Mutating a minibinder against a Streptomyces peptide beta-hydroxylase

The target was an aKG-HExxH-type peptide beta-hydroxylase from Streptomyces.

Target sequence: MAWLRAADAERAAEVAARTRSLVPLERAPRVPGPRGPHTPNSVTGRAAPGAVLCVPPEDVPAFAALLVHEIQHSKLAVLFDAMPLYRRGGTARHRVAWRADPRPVHAVLQGTYAHLGLADLWHRVALRDDLAPSARNTARARREGYREQVGAALALLRETGELTPEGTAFSRGMAHHHAALGNGVRKVYY

Starting binder: MKLTKKQKEKLIEEIHSILMFAKDPKTGKYLTAEERKKALKELLDKYGDAAKFVENLIKRELRF

Predicted structure:
């Protein structure tokens, strides 16, 4: 959390608020099923090298990014409940960089928003004066990788025909944010 | 009150910027916690009942 606070104070506050809400849920057993709540290999609340929730010190930024990604999904899910961003009954499937299988438009919206949040996080890291040059270069490279993935997904959203007027407006907002992360350089061809 | 098409698009832009990314929709500058809280209050005042759902977003996601 300290690393995330230094990089992105507002996202850190959101993660802290959500973590306080989720700490009891993270300690709760998984919903009972064929495997039960005492599943071997559970990573919940346990430190393990290379695990999603427990990482070596060099993976602390990756863990923070994972938490930001999860919070972004939760925020957009609540917005979906409040207003429809896509038309029901759509059958289009879209291939995005972060999944092997083609995705429905609502999953493209969710993934695009979450990955834009990652690109924004690494942009903020790249702007920090107090980091070593190699750490800032790593952050820029991560930002550009996520920016490229988001840019491709935004092109799909522009062409899909399955967005509501509200979904189109939201996607346009994401496109403007995405362009701003490119340091004002002319748009990549999409 | 019922929003026009233009007002609805503006509301979505403000939600994206302020609520989803903690940014000023006009300048693009990142907001402090107090600036964001003030901006969200102004959004609720500006849109009235049409932005009622934003209060639920704030309670569920931001806990101000």

Every structure and every effect on binding described here came from a computer prediction, and none was measured.

The first variant was H16A+E61K. In the binder's first helix, His16 rested against target Gly173 and Met174. In its third helix, Glu61 formed a salt bridge with target Arg18 and touched Ser74, Lys75 and Val78. Predicted affinity decreased, and the starting design stayed. The variant could not be placed reliably on the target. Shrinking residue 16 or bringing a positive charge toward Arg18 could each have contributed.

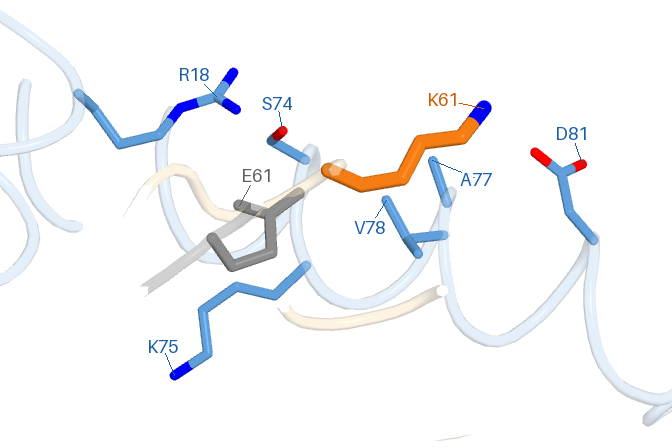
E61K overlaid on the earlier pose, with the old side chain in gray, the new one in orange and target residues, including Arg18, Lys75 and Val78, in blue. These views use one predicted model apiece and draw its polar contacts as dashes; some don't hold up in repeat predictions, and the text doesn't count them.

H16T+K23V replaced the same histidine along with Lys23, a binder loop residue that grazed target Asp120 and His177. The pair was predicted to improve binding and became the best design so far. Thr16 lay against target Phe170 and Gly173, Val23 reached target Arg186, and binder Met20 gained contacts with target Leu79 and Phe170. The compact threonine may have let the helix settle into this hydrophobic patch, though neither mutation was tested alone.

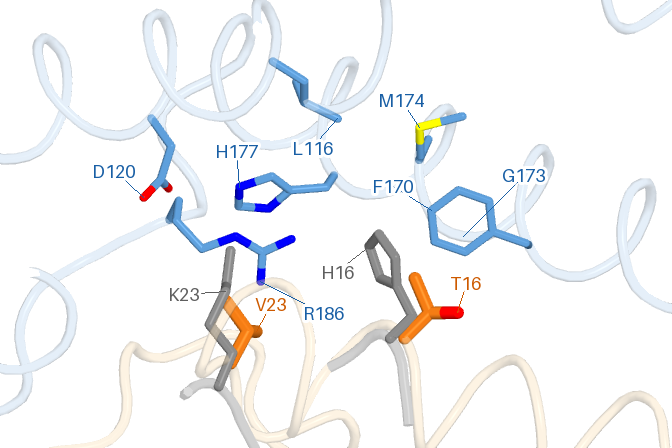
H16T+K23V, with target Phe170, Gly173, His177 and Arg186.

Next came T16Q+L19I, which changed the new threonine beside target Phe170 and a leucine that brushed target Lys75. It was predicted to be tolerated, with no real gain, and was not kept. Gln16 retained the threonine's neighbors and hydrogen-bonded to the Phe170 backbone. Ile19 made a backbone hydrogen bond to Lys75 while binder Met20 lost its own, so gains and losses may have canceled.

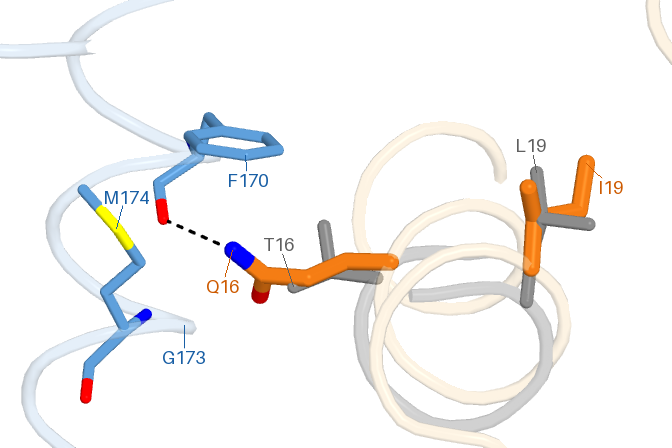
T16Q+L19I, with target Phe170, Gly173 and Met174.

M20F+F21V altered the end of the first helix. Met20 had nestled among target Lys75, Leu76, Leu79, Tyr113 and Phe170, and Phe21 among target Tyr113, Leu116, Met174 and His177. This variant was expected to be a much weaker binder and was dropped. No dependable complex emerged. A rigid ring may have fitted poorly where flexible methionine had been, and valine was perhaps too short to fill the neighboring pocket.

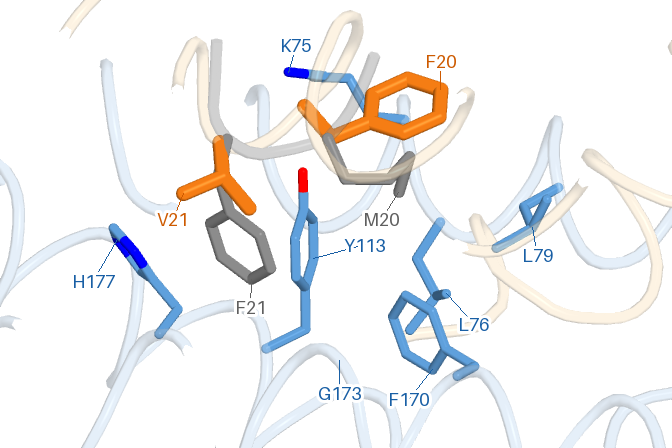
M20F+F21V overlaid on the earlier pose, with target Leu79, Tyr113, Phe170 and His177.

In G28E+E61Y, the binder gave up a loop glycine whose backbone hydrogen-bonded to target Arg186, and the glutamate lying near target Glu14 and Arg18. Predicted affinity decreased sharply, and neither mutation was retained. The binding position became uncertain. Glycine allows backbone shapes that other residues resist, so the loop may have been strained, but the bulky tyrosine was another possible cause.

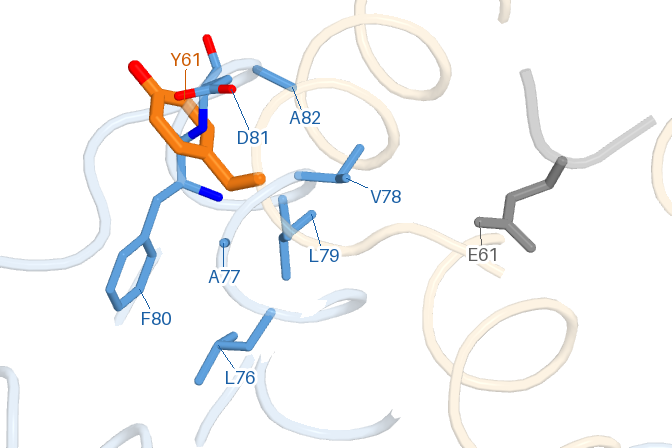
E61Y overlaid on the earlier pose, with target Val78, Leu79 and Asp81.

The single mutation F21M removed the ring that sat against target Tyr113, Leu116, Met174 and His177. It was predicted to be advantageous and joined the best design so far. Met21 lost contact with Tyr113, kept the other partners and added target Phe170 and Gly173. Farther away, binder Arg60 gained a salt bridge with target Asp81. A long, flexible hydrophobic side chain probably adapted well to this pocket.

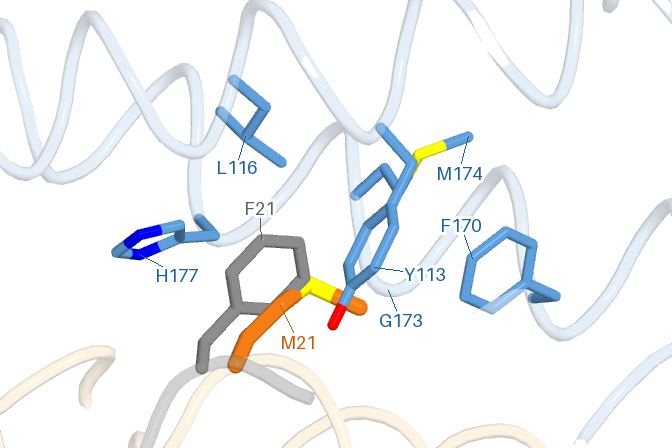
F21M, with target Tyr113, Leu116, Phe170, Met174 and His177.

I12T+T16N+R60W+F64M spanned much of the binder. Ile12 had touched target Glu166 and Ala169, Thr16 target Leu79 and Phe170, and Arg60 target Val78 and Asp81, while Phe64 had no consistent partner. The combination was far inferior by the score and was set aside. Its placement was unreliable, but more polar residues at a hydrophobic surface and removal of the Asp81 salt bridge were both plausible costs.

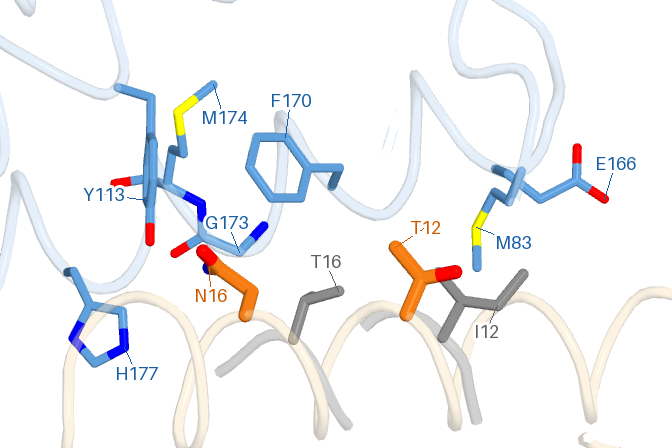
I12T+T16N, with target Met83, Glu166, Phe170 and Gly173.

S17A+A22D changed Ser17, which only skimmed target Gly173, and Ala22, which had no regular contact. Predicted affinity was essentially unchanged, so the F21M design remained. The binder shifted, leaving Ala17 without a partner and Asp22 just within reach of target Glu10 and Arg124. Neither side chain engaged the target much, which may explain the neutral result.

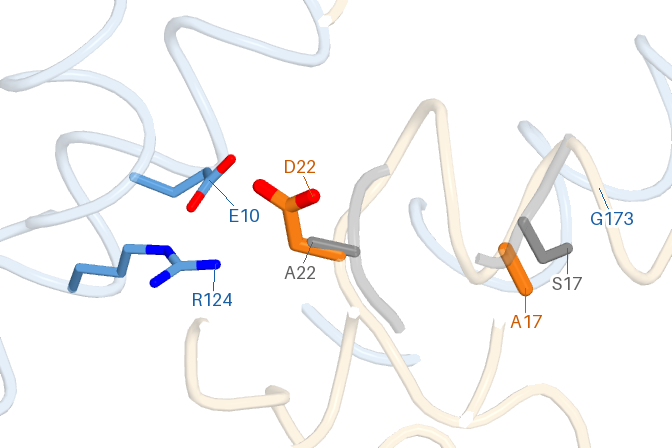
S17A+A22D, with target Glu10, Arg124 and Gly173.

E13I+T16L+P25V+R36A followed. Binder Glu13 and Arg36 had formed salt bridges with target Arg172 and Glu10, respectively. Thr16 lay against target Leu79 and Phe170, and Pro25 made no lasting contact. The set was predicted to impair binding severely and was discarded. The model found no convincing arrangement. Losing both charge pairs was a reasonable explanation, although crowding by leucine or a looser loop could also have mattered.

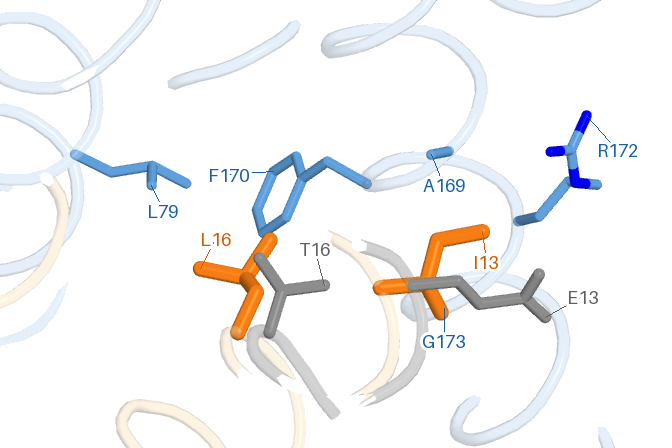
E13I+T16L overlaid on the earlier pose, with target Leu79, Phe170 and Arg172.

L19K+V23I replaced the leucine at the edge of target Lys75 and the valine that now touched target His177. It was predicted to be highly damaging and went no further. The binder moved, with Ile23 meeting target Ala180 and Lys19 finding no stable partner. Binder Glu13 lost its salt bridge to target Arg172, and Met20 its hydrogen bond to Lys75. Repulsion between the new lysine and the target's Lys75 may have driven the shift.

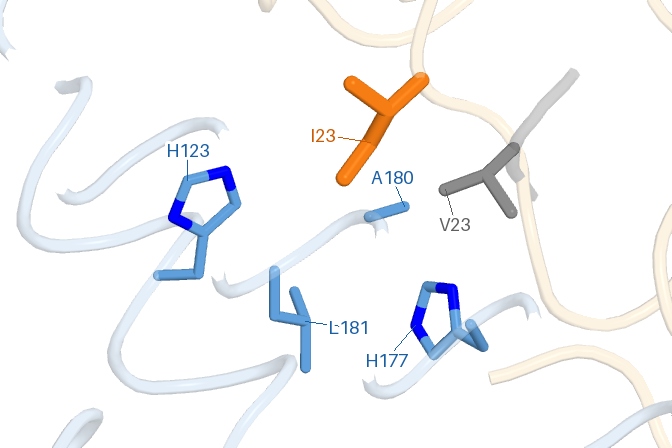
V23I, with the old binder overlaid on the new pose beside target His177, Ala180 and Leu181.

In D24K+A33V+F53M+E61Q, neither Asp24 nor Phe53 had been in steady contact with the target. The Ala33 backbone had hydrogen-bonded to target Glu10, and Glu61 had paired with target Arg18 beside Glu14 and Val78. Predicted affinity decreased greatly, leaving the best design so far unchanged. With no trustworthy complex to inspect, the contacts did not reveal which mutation was responsible.

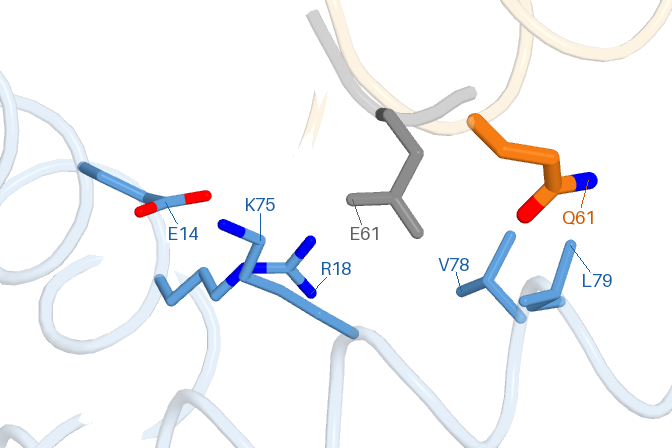
E61Q overlaid on the earlier pose, with target Glu14, Arg18 and Val78.

L19F+M21F+A22D+E61M revisited familiar positions. Leu19 had grazed target Lys75, Met21 had filled the pocket around target Leu116 and Met174, Ala22 had been free, and Glu61 had bridged to target Arg18. The variant was expected to be a stronger binder, and all four mutations were carried forward.

Phe19 lay against target Lys75 and Val78 and made a backbone hydrogen bond to that lysine. Asp22 formed a salt bridge with it too, despite sitting near the like charge of target Glu14. Phe21 returned to its pocket, and Met61 touched Val78. Closer engagement of Lys75 may have outweighed the lost Arg18 bridge, since lysine offers both a greasy stem and a charged tip. No single mutation could be credited, and the result did not show that reversing F21M helped.

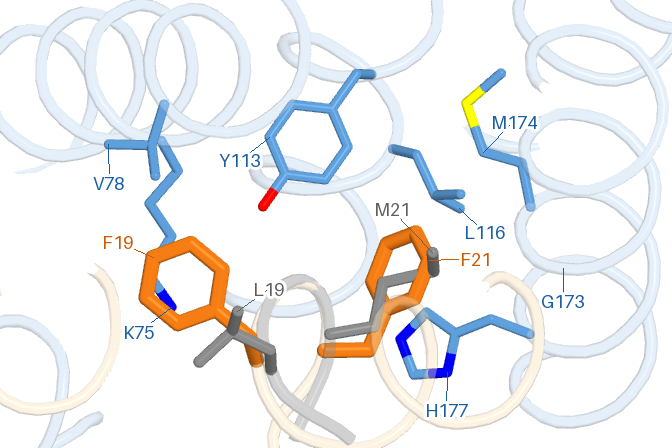
L19F+M21F, with target Lys75, Val78, Tyr113, Leu116 and Met174.

V23K+D45K changed the valine, now back against target Arg186, and an aspartate in the second helix that had no persistent contact. The variant was about equal by the score and was not adopted. Lys23 touched and hydrogen-bonded to target His177, while binder Tyr30 lost contacts with target Arg186 and Lys187. The loop appeared to have traded one attachment for another.

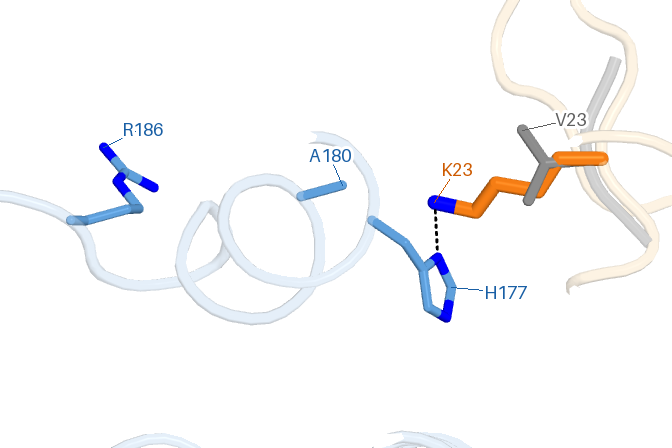
V23K, with target His177, Ala180 and Arg186.

E13D+L31K shortened the glutamate paired with target Arg172 and replaced a loop leucine that had no regular target partner. It was predicted to be very damaging and was rejected. The complex could not be modelled with confidence. Aspartate may have been too short to reach Arg172, or a charge at position 31 may have disturbed the binder's own fold.

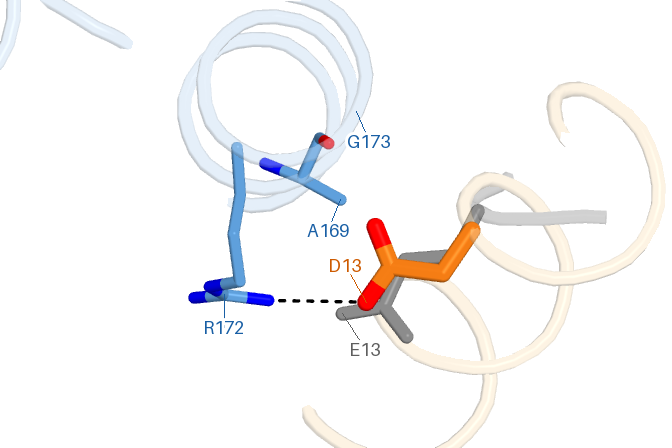
E13D, with target Ala169, Arg172 and Gly173.

S17A+A50K involved residues in the first and second helices, neither in steady contact with the target. Predicted affinity increased, and both mutations were kept. The new side chains also lacked target partners, so the contacts did not explain the gain. Alanine generally favors helices more than serine does, but S17A had earlier been part of a neutral pair, leaving its contribution uncertain.

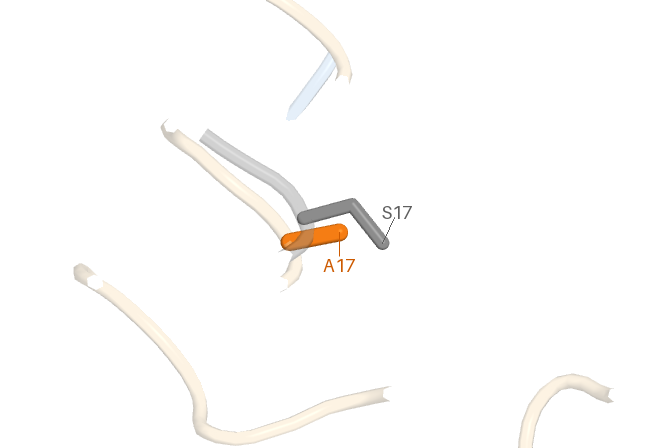
S17A, with no target residue close enough to be drawn.

That variant was the best overall and was far superior to the start by the score. It carried H16T+S17A+L19F+A22D+K23V+A50K+E61M.

Final binder: MKLTKKQKEKLIEEITAIFMFDVDPKTGKYLTAEERKKALKELLDKYGDKAKFVENLIKRMLRF

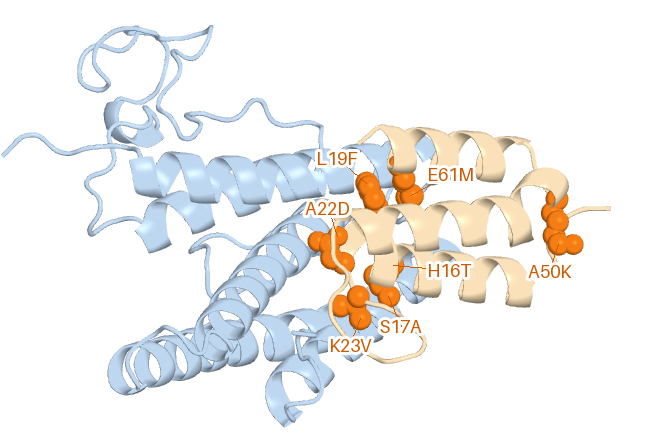
The final complex, with the target in pale blue, the binder in pale orange and side chains that differ from the start as orange spheres.

For this target, the predictions favored a hydrophobic face on the binder's first helix. Ile12 and a compact Thr16 met target Phe170, with glutamine also tolerated at 16 in one pairing. Met20 reached target Leu76, Leu79 and Tyr113, and a large hydrophobic residue at 21, phenylalanine or methionine, filled the pocket by target Leu116, Met174 and His177. Phe19, Met61 and Phe64 covered target Val78.

Around that core, the favored design matched charges: binder Lys8 with target Glu166, Glu9 and Glu13 with target Arg172, Asp22 with target Lys75, and Arg60 with target Asp81. Its loop held target Arg186 through Gly28, and target Asp120 and Lys187 through Tyr30. The salt bridge to target Arg18 was dispensable, at least alongside other changes.

The predictions disfavored variants with a polar residue at binder position 12, a ring at 20 together with a small residue at 21, lysine at 19 or 61, or a replacement for Glu13 or Gly28. Each of those warnings came from combined mutations, so they applied most firmly to the combinations tested.